Designing a nanobody against a DUF4194 protein

How can a nanobody cover oily side chains while also satisfying the charges and backbone groups around them? This site, on a DUF4194 domain-containing protein from Micrococcales, mixes all three across helices, strands and loops. Every structure and effect below comes from computer modelling, and none has been confirmed by experiment.

Target: MTASTETSFHHGMEAGPERRPDNTALWDGDTGTLRDASRRALVQLLRGPFLSAERHGHLWAALLNDESEIRSRLADAYLELVVDVESQLAFARNVRVPDTDAPKVMRSHPLTFMDTAMLLHLRQQLLHGDGRERVIVGKDEVADQLQVYRGATDSDPAGFAKRINSSWQKMVTYGILAATSTEDRFEVSAVLSLIFGADEIAAVQAEYRRLAARGTGDAEATAEDVAAHEEEDTA

Starting nanobody: QVQLQESGGGLVQAGGSLRLSCAASGSSGVILRMGWYRQAPGKQREFVAISPLFLLIYAGSVKGRFTISRDNAKNTVYLQMNSLEPEDTAVYYCNVFQGGQTYWGQGTQVTVSA

This is the structural model for those sequences.
Amino acid sequence: MTASTETSFHHGMEAGPERRPDNTALWDGDTGTLRDASRRALVQLLRGPFLSAERHGHLWAALLNDESEIRSRLADAYLELVVDVESQLAFARNVRVPDTDAPKVMRSHPLTFMDTAMLLHLRQQLLHGDGRERVIVGKDEVADQLQVYRGATDSDPAGFAKRINSSWQKMVTYGILAATSTEDRFEVSAVLSLIFGADEIAAVQAEYRRLAARGTGDAEATAEDVAAHEEEDTA
Amino acid sequence: QVQLQESGGGLVQAGGSLRLSCAASGSSGVILRMGWYRQAPGKQREFVAISPLFLLIYAGSVKGRFTISRDNAKNTVYLQMNSLEPEDTAVYYCNVFQGGQTYWGQGTQVTVSA
Repeated sequence: MTASTETSFHHGMEAGPERRPDNTALWDGDTGTLRDASRRALVQLLRGPFLSAERHGHLWAALLNDESEIRSRLADAYLELVVDVESQLAFARNVRVPDTDAPKVMRSHPLTFMDTAMLLHLRQQLLHGDGRERVIVGKDEVADQLQVYRGATDSDPAGFAKRINSSWQKMVTYGILAATSTEDRFEVSAVLSLIFGADEIAAVQAEYRRLAARGTGDAEATAEDVAAHEEEDTA
Repeated sequence: QVQLQESGGGLVQAGGSLRLSCAASGSSGVILRMGWYRQAPGKQREFVAISPLFLLIYAGSVKGRFTISRDNAKNTVYLQMNSLEPEDTAVYYCNVFQGGQTYWGQGTQVTVSA
């Protein structure tokens, strides 16, 4: 009798005035308060590099509905949520805490030669489309087009194929490429149009073609390792 | 209409370091891409480093020596230039790509003496 009354008191005070009663538990012992879709949006923001309506339509909707709660969760991880509604794009970035160094959670990604060559090729495919249709590519098709850069990497076929595979997987991981329902058919993200102009493509490609003509691809691996951890403190 | 203000150029001896800054103002949205180009006397403007979103892309001649970084709260991009050589002498321009257009700063002179 008295135990039931005391339990009721403590249960009632636990909720507080601003907490909504909601069944959000997904497993036994789950204390999370976000709905499943909003948790998945939070995870996508933590994994990075971005969340977009184009790539993550239902997560984008969940983010907009629960933005303040998701922003609060990211802040507990020393991350700032950036939402660009015009571009329908969101991402998390490292915070700057006044007078102290905050932990760096998000890392910058220096691109290798092959990563850059592939990225620019994919961006160029968006220019050659009519702007109204999805731009779809296949891995072998892209690898054939990138043969012009073979001199900047290992010249043997196995080494080149390995670099192509590595860069391809990065483009998929980043959301630059997304699998379609058809095997070996991938959609190129329109996000590349937001971050590269046509003149910029030409300038960077000209530099990379010069490097390929010299056969100097091995130097990139060392520079990539040196640069990786400093770029994240630009929050 | 984005406006860009570079600073941090100057004269430095070979082997030295400089840090360039470029602050962007007048943007109506998030700036997703900032970068650095340079133009030496008698040469075409060339790419140095660009940072689209979270990615980092460097020209081969500066990779390992130069580091691009951003302070997104201030819409500011930096270029840390280490191990400077006389061949790095140029006017350094920052740029921003936003809304389908590229915006350029006025440039800052970097001179590296032997």

Numbering runs sequentially along each chain, without an antibody scheme. Replacements are always in the binder. Each design is built from and compared with the current lead, initially the starting nanobody.

1. What does Phe54Asn do in CDR2, where the ring touches the target's Pro49, His109 and Tyr174? Prediction: binding is stronger, and this design becomes the current lead. Asn54 keeps the Pro49 contact and hydrogen-bonds to the target's Ala92 backbone, while binder Leu53 gains a backbone hydrogen bond to target Arg93. These bonds may outweigh the lost ring contacts.

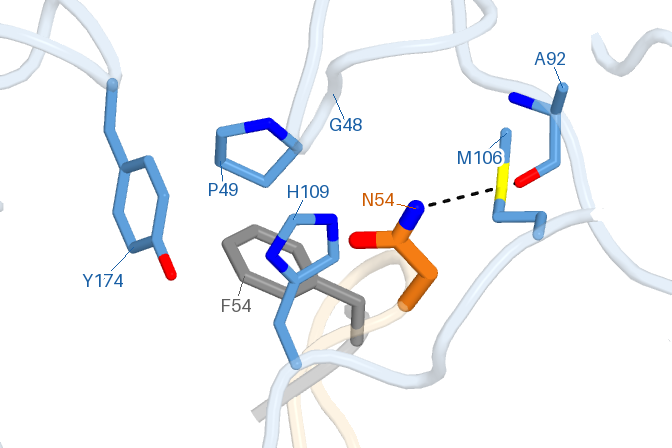
Phe54Asn, with the old side chain gray, the new one orange, and target residues including Pro49, Ala92 and His109 blue. Here and below, any dashes link polar atoms that lie close in one sampled model; only those that persist from model to model count as bonds in the text.

2. Asn54 now meets the target's Pro49 and Ala92 backbone, so what follows from Asn54Leu? Prediction: binding is much weaker. Leucine touches target Pro49, Arg93 and His109, but the binder shifts and the hydrogen bonds to Ala92 and Arg93 disappear. Its branched shape may fit poorly here.

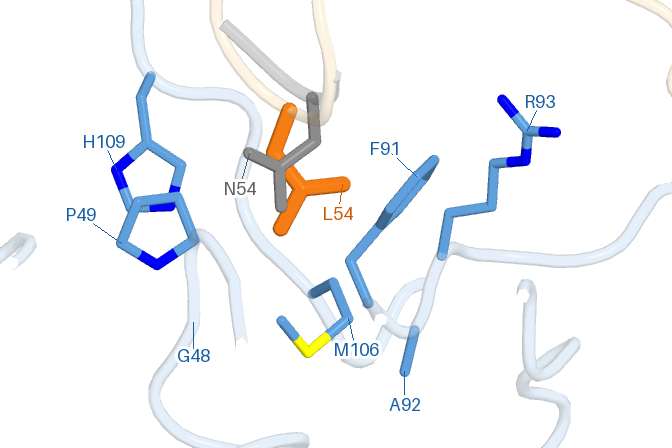
Asn54Leu near target Pro49, Arg93 and His109.

3. How do Leu56Arg in CDR2 and Asn95His in CDR3 fare together? Leu56 touches target Ser108 and pairs backbones with Leu111; Asn95 hydrogen-bonds to target Glu200. Prediction: the pair weakens binding. Arg56 finds no stable partner and His95 only grazes Glu200, so either loss could be responsible.

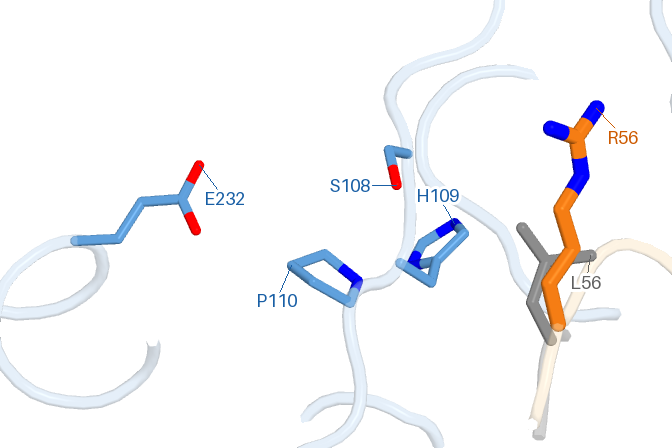
Leu56Arg near target Ser108, His109 and Pro110.

4. What about Leu56Ile with Phe97Tyr? Leu56 lies along target Ser108 and Leu111, and Phe97 in CDR3 covers the target's Leu194 through Gly197. Prediction: binding is about the same, and neither replacement is kept. Ile56 touches Pro110 and retains the Leu111 backbone pairing; Tyr97 keeps the ring contacts and hydrogen-bonds to the target's Ser193 backbone. Both seem to preserve their predecessors' roles.

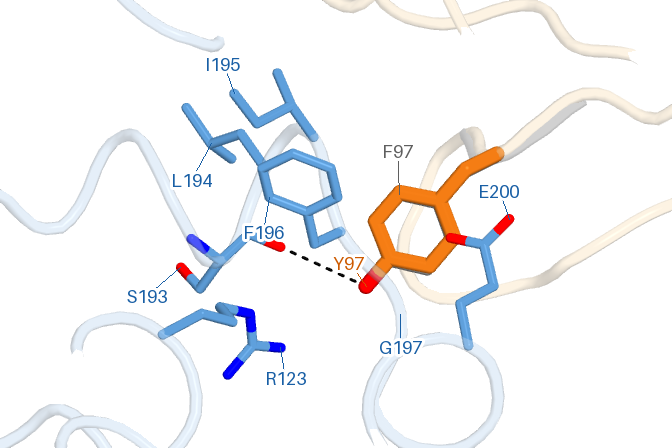
Phe97Tyr beside target Ser193 through Gly197.

5. What happens with Leu53Lys, where the CDR2 leucine rests against the target's Phe50, Phe91 and Ile195? Prediction: binding weakens sharply. Lysine still reaches both rings and hydrogen-bonds to the target's Pro49 backbone, but it loses Ile195 and the binder moves. Placing a charge among these oily groups is probably costly.

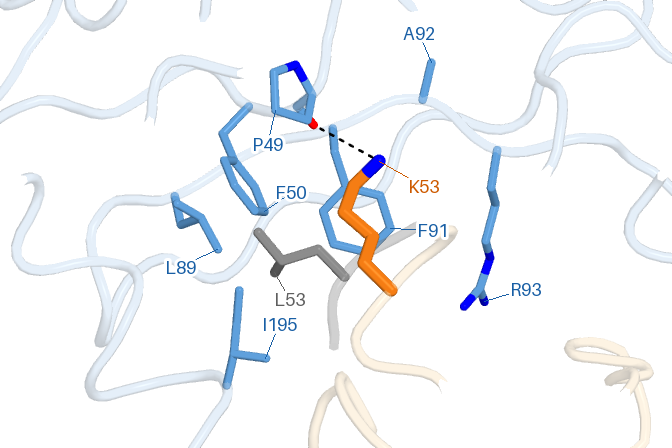
Leu53Lys among target Pro49, Phe50, Phe91 and Ile195.

6. What comes of combining Arg33Ser in CDR1 with Thr102Ser in CDR3? Arg33 touches target Ile195 and forms a salt bridge with Glu200, which Thr102 just brushes. Prediction: binding strengthens, and both replacements enter the current lead. Ser33 hydrogen-bonds to the Ile195 backbone and Ser102 to Glu200, while binder Tyr37 and Phe47 reach target Ala203. Smaller side chains may allow a closer approach, though this design cannot divide the credit.

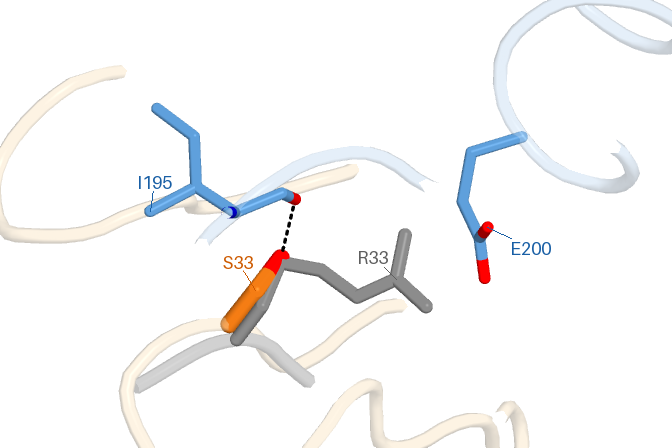
Arg33Ser beside target Ile195 and Glu200.

7. How does Pro52Leu affect a CDR2 position touching the target's Ile195 and Phe196? Prediction: binding is stronger, making this the current lead. Leucine keeps both partners, and the binder resettles so that its Val30 and Leu32 reach target Phe91. A longer side chain or a freer backbone may permit this fit.

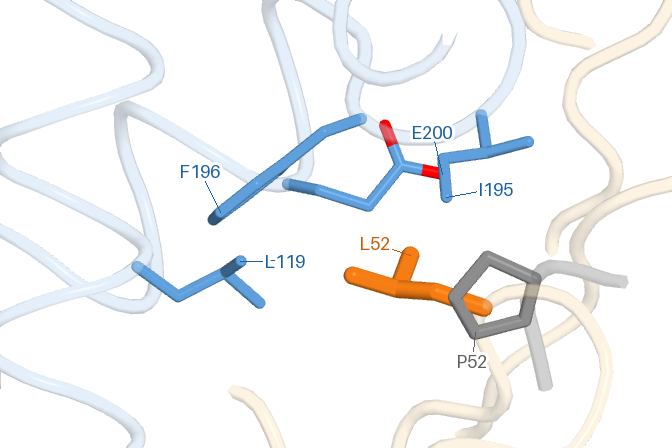
Pro52Leu beside target Ile195 and Phe196.

8. Phe97 now lies against the target's Leu194, Ile195 and Gly197; what does Phe97Tyr do alone? Prediction: binding is essentially unchanged, and the current lead stands. Tyrosine keeps these contacts and again bonds to the target's Ser193 backbone. That bond may merely replace one the hydroxyl would make with water.

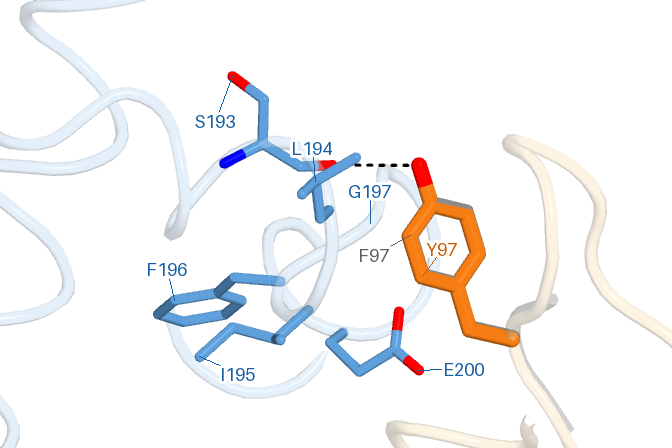
Phe97Tyr near target Ser193, Leu194, Ile195 and Gly197.

9. And Phe97Asn, which removes the ring from that same Leu194, Ile195 and Gly197 patch of the target? Prediction: binding holds about level, so Phe97 stays. Asparagine makes only glancing contacts, while binder Ser33 and Asn72 gain hydrogen bonds to target Glu200 and the Asn94 backbone. Either these compensate or the ring contributes little.

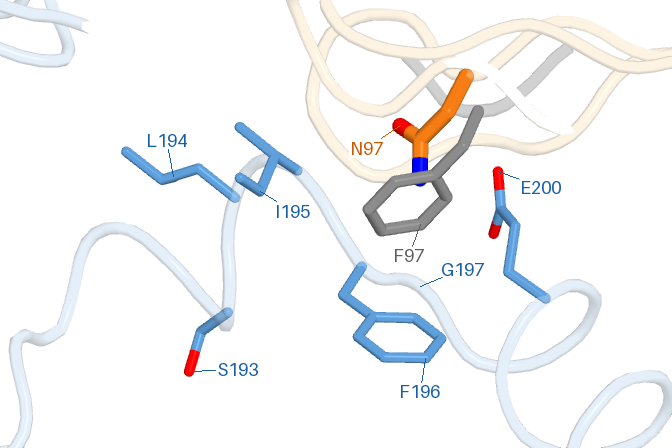
Phe97Asn near target Leu194, Gly197 and Glu200.

10. What is the effect of Val30His, where the CDR1 valine touches the target's Val82, Asp84 and Phe91? Prediction: binding is far weaker. Histidine keeps Val82 and bonds to the target's Val83 backbone, but the binder shifts, its Leu32 leaving target Leu89 and Ile195. The larger, polar ring probably disrupts a close nonpolar fit.

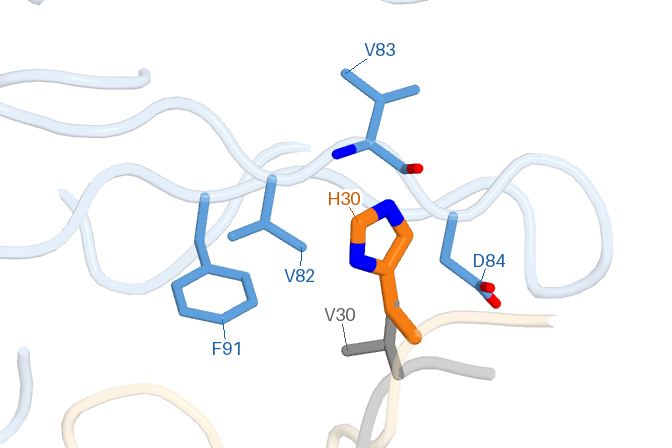
Val30His against target Val82, Val83, Asp84 and Phe91.

11. Ser33 hydrogen-bonds to the target's Ile195 backbone; what happens on reversing it with Ser33Arg? Prediction: the reversal greatly weakens binding. The salt bridge to target Glu200 returns, but the backbone bond goes, and the displaced binder loses contacts with target Phe91, Leu194 and Ala203. With Leu52 and Ser102 unchanged, this isolates serine's advantage in the current lead, probably a matter of size and bonding.

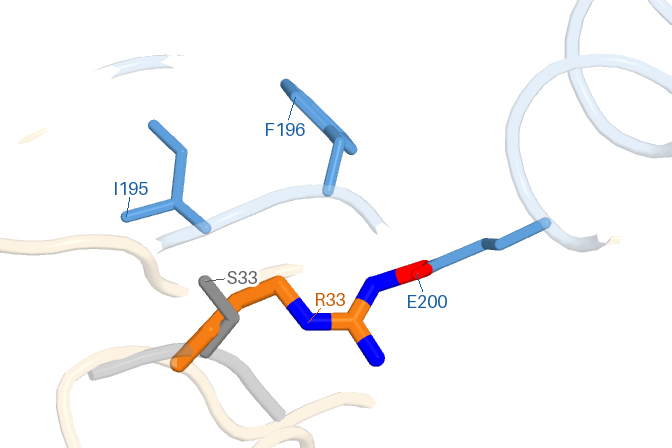
Ser33Arg beside target Ile195, Phe196 and Glu200.

12. What does Asn54Phe do, now that Asn54 bonds to the backbone of target Arg107 and His109? Prediction: binding barely changes, and Asn54 is retained. The ring regains target Pro49 and Tyr174, and the His109 backbone pairing survives. Asparagine's earlier advantage therefore seems to depend on the surrounding residues.

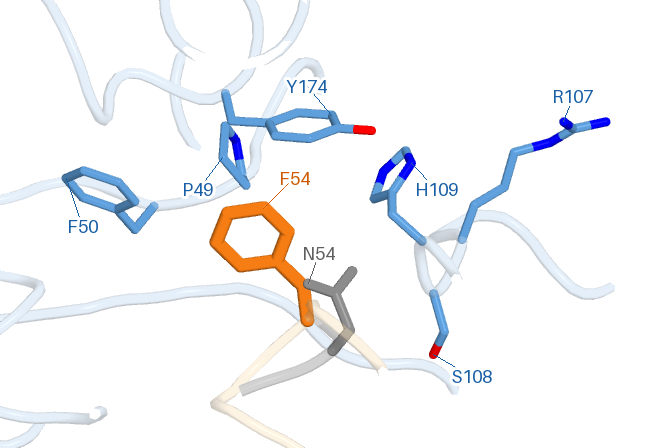
Asn54Phe near target Pro49, Arg107, His109 and Tyr174.

13. How does Leu56Asp fare, given that Leu56 touches target Ser108 and pairs backbones with His109 and Leu111? Prediction: binding is weaker. Aspartate forms a salt bridge with target Arg93 and keeps the Leu111 pairing, but loses His109. The binder shifts and its Val30 leaves target Val82 and Phe91, suggesting that the charge pair costs better contacts elsewhere.

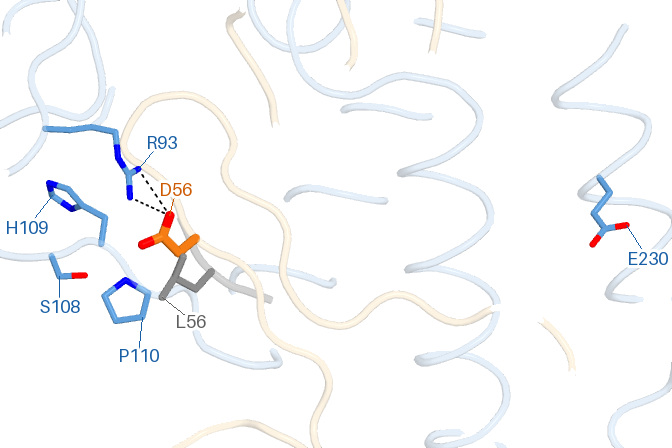
Leu56Asp near target Arg93, Ser108 and His109.

14. What does Asn54Tyr make of the position that bonds to the target's Arg107 and His109 backbone? Prediction: binding remains similar, leaving the current lead in place. Tyrosine keeps the His109 pairing, touches target Met106 and bonds to the Ala92 backbone. Several side chains evidently fit here, and the contacts do not fully explain leucine's earlier result.

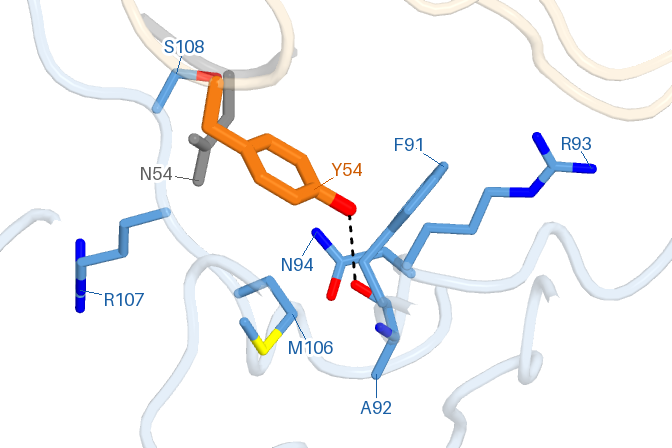
Asn54Tyr near target Ala92, Met106 and Arg107.

15. What follows from Ile57Tyr, where the CDR2 isoleucine meets the target's Leu111 and Thr116? Prediction: binding is much weaker. Tyrosine touches the same pair, but the binder moves and its Val30 and Leu32 lose target Phe91. The ring's bulk may lever CDR1 out of position.

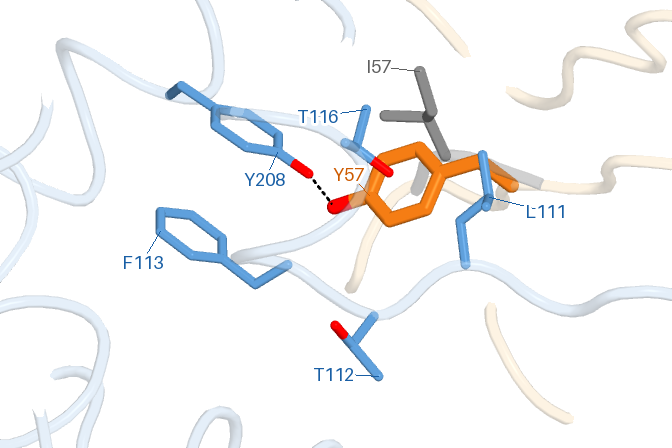
Ile57Tyr beside target Leu111 and Thr116.

16. What does Ser33Gly do at the residue bonded to the target's Ile195 backbone? Prediction: it weakens binding. Glycine lacks the hydroxyl and makes only faint contact with Ile195. Smallness alone seems insufficient, so the hydrogen bond probably matters, although added flexibility could also contribute.

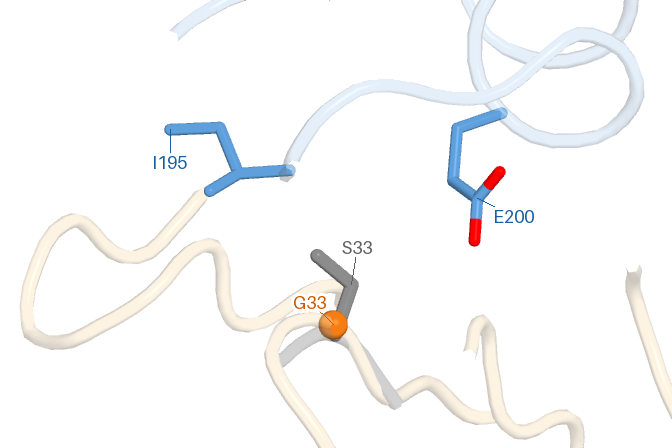
Ser33Gly near target Ile195 and Glu200.

17. How do Leu32Val and Ser33Tyr behave together in CDR1? Leu32 touches the target's Leu89, Phe91, Leu194 and Ile195, and Ser33 bonds to the Ile195 backbone. Prediction: binding weakens greatly. The binder shifts, Val32 keeps only Leu89, and Tyr33 lies against target Ile195, Phe196 and Glu200 without the hydrogen bond. Lost reach, added bulk or both could be responsible.

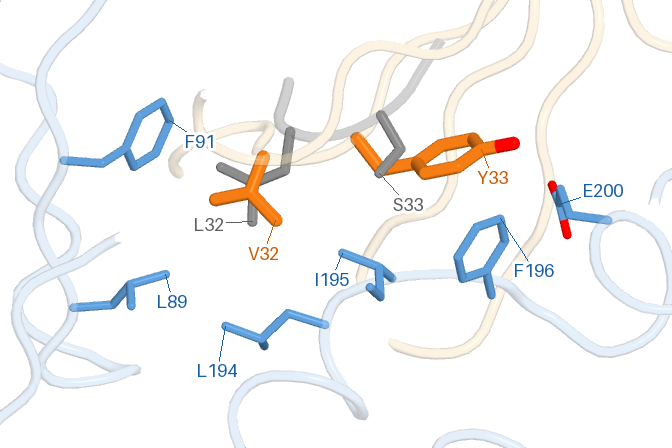
Leu32Val and Ser33Tyr among target Leu89, Phe91, Ile195 and Glu200.

The best overall is design 7, carrying Arg33Ser, Pro52Leu, Phe54Asn and Thr102Ser. Its interface is modelled with confidence, and its predicted binding is far stronger than the starting nanobody's.

Final nanobody: QVQLQESGGGLVQAGGSLRLSCAASGSSGVILSMGWYRQAPGKQREFVAISLLNLLIYAGSVKGRFTISRDNAKNTVYLQMNSLEPEDTAVYYCNVFQGGQSYWGQGTQVTVSA

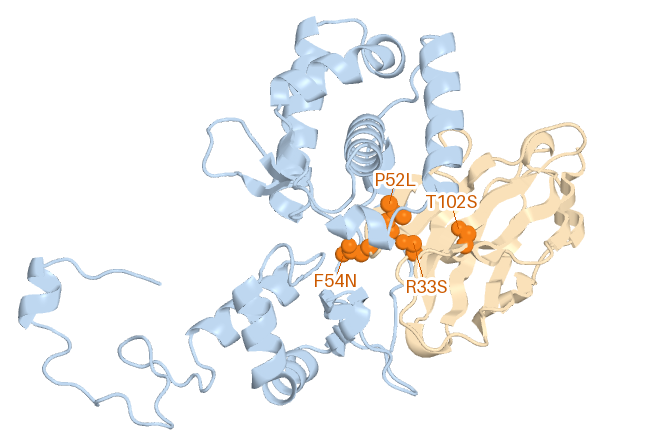
The final complex, with the target pale blue, the binder pale orange and the changed side chains as orange spheres.

For this target, the predictions favor aliphatic side chains over the nonpolar surface formed by its Phe50, Val82, Leu89, Phe91, Leu194, Ile195 and Phe196. The binder supplies Val30, Leu52, Leu53 and Leu32, the last tested only in a paired replacement. Binder position 33 favors serine, small yet able to bond to the Ile195 backbone. Along the target's His109 to Leu111 stretch, the favored arrangement is backbone pairing, with leucine or perhaps isoleucine at binder position 56 and isoleucine at 57.

There is more freedom at binder position 54, which accepts asparagine, phenylalanine or tyrosine in the final setting, and at 97, which accepts the same three. The predictions argue against charge at 53 or 56, histidine at 30, tyrosine at 57, arginine or glycine at 33 and, in the one setting tried, leucine at 54. They give no reason to add a salt bridge or hydrogen bond that displaces the binder from the nonpolar surface.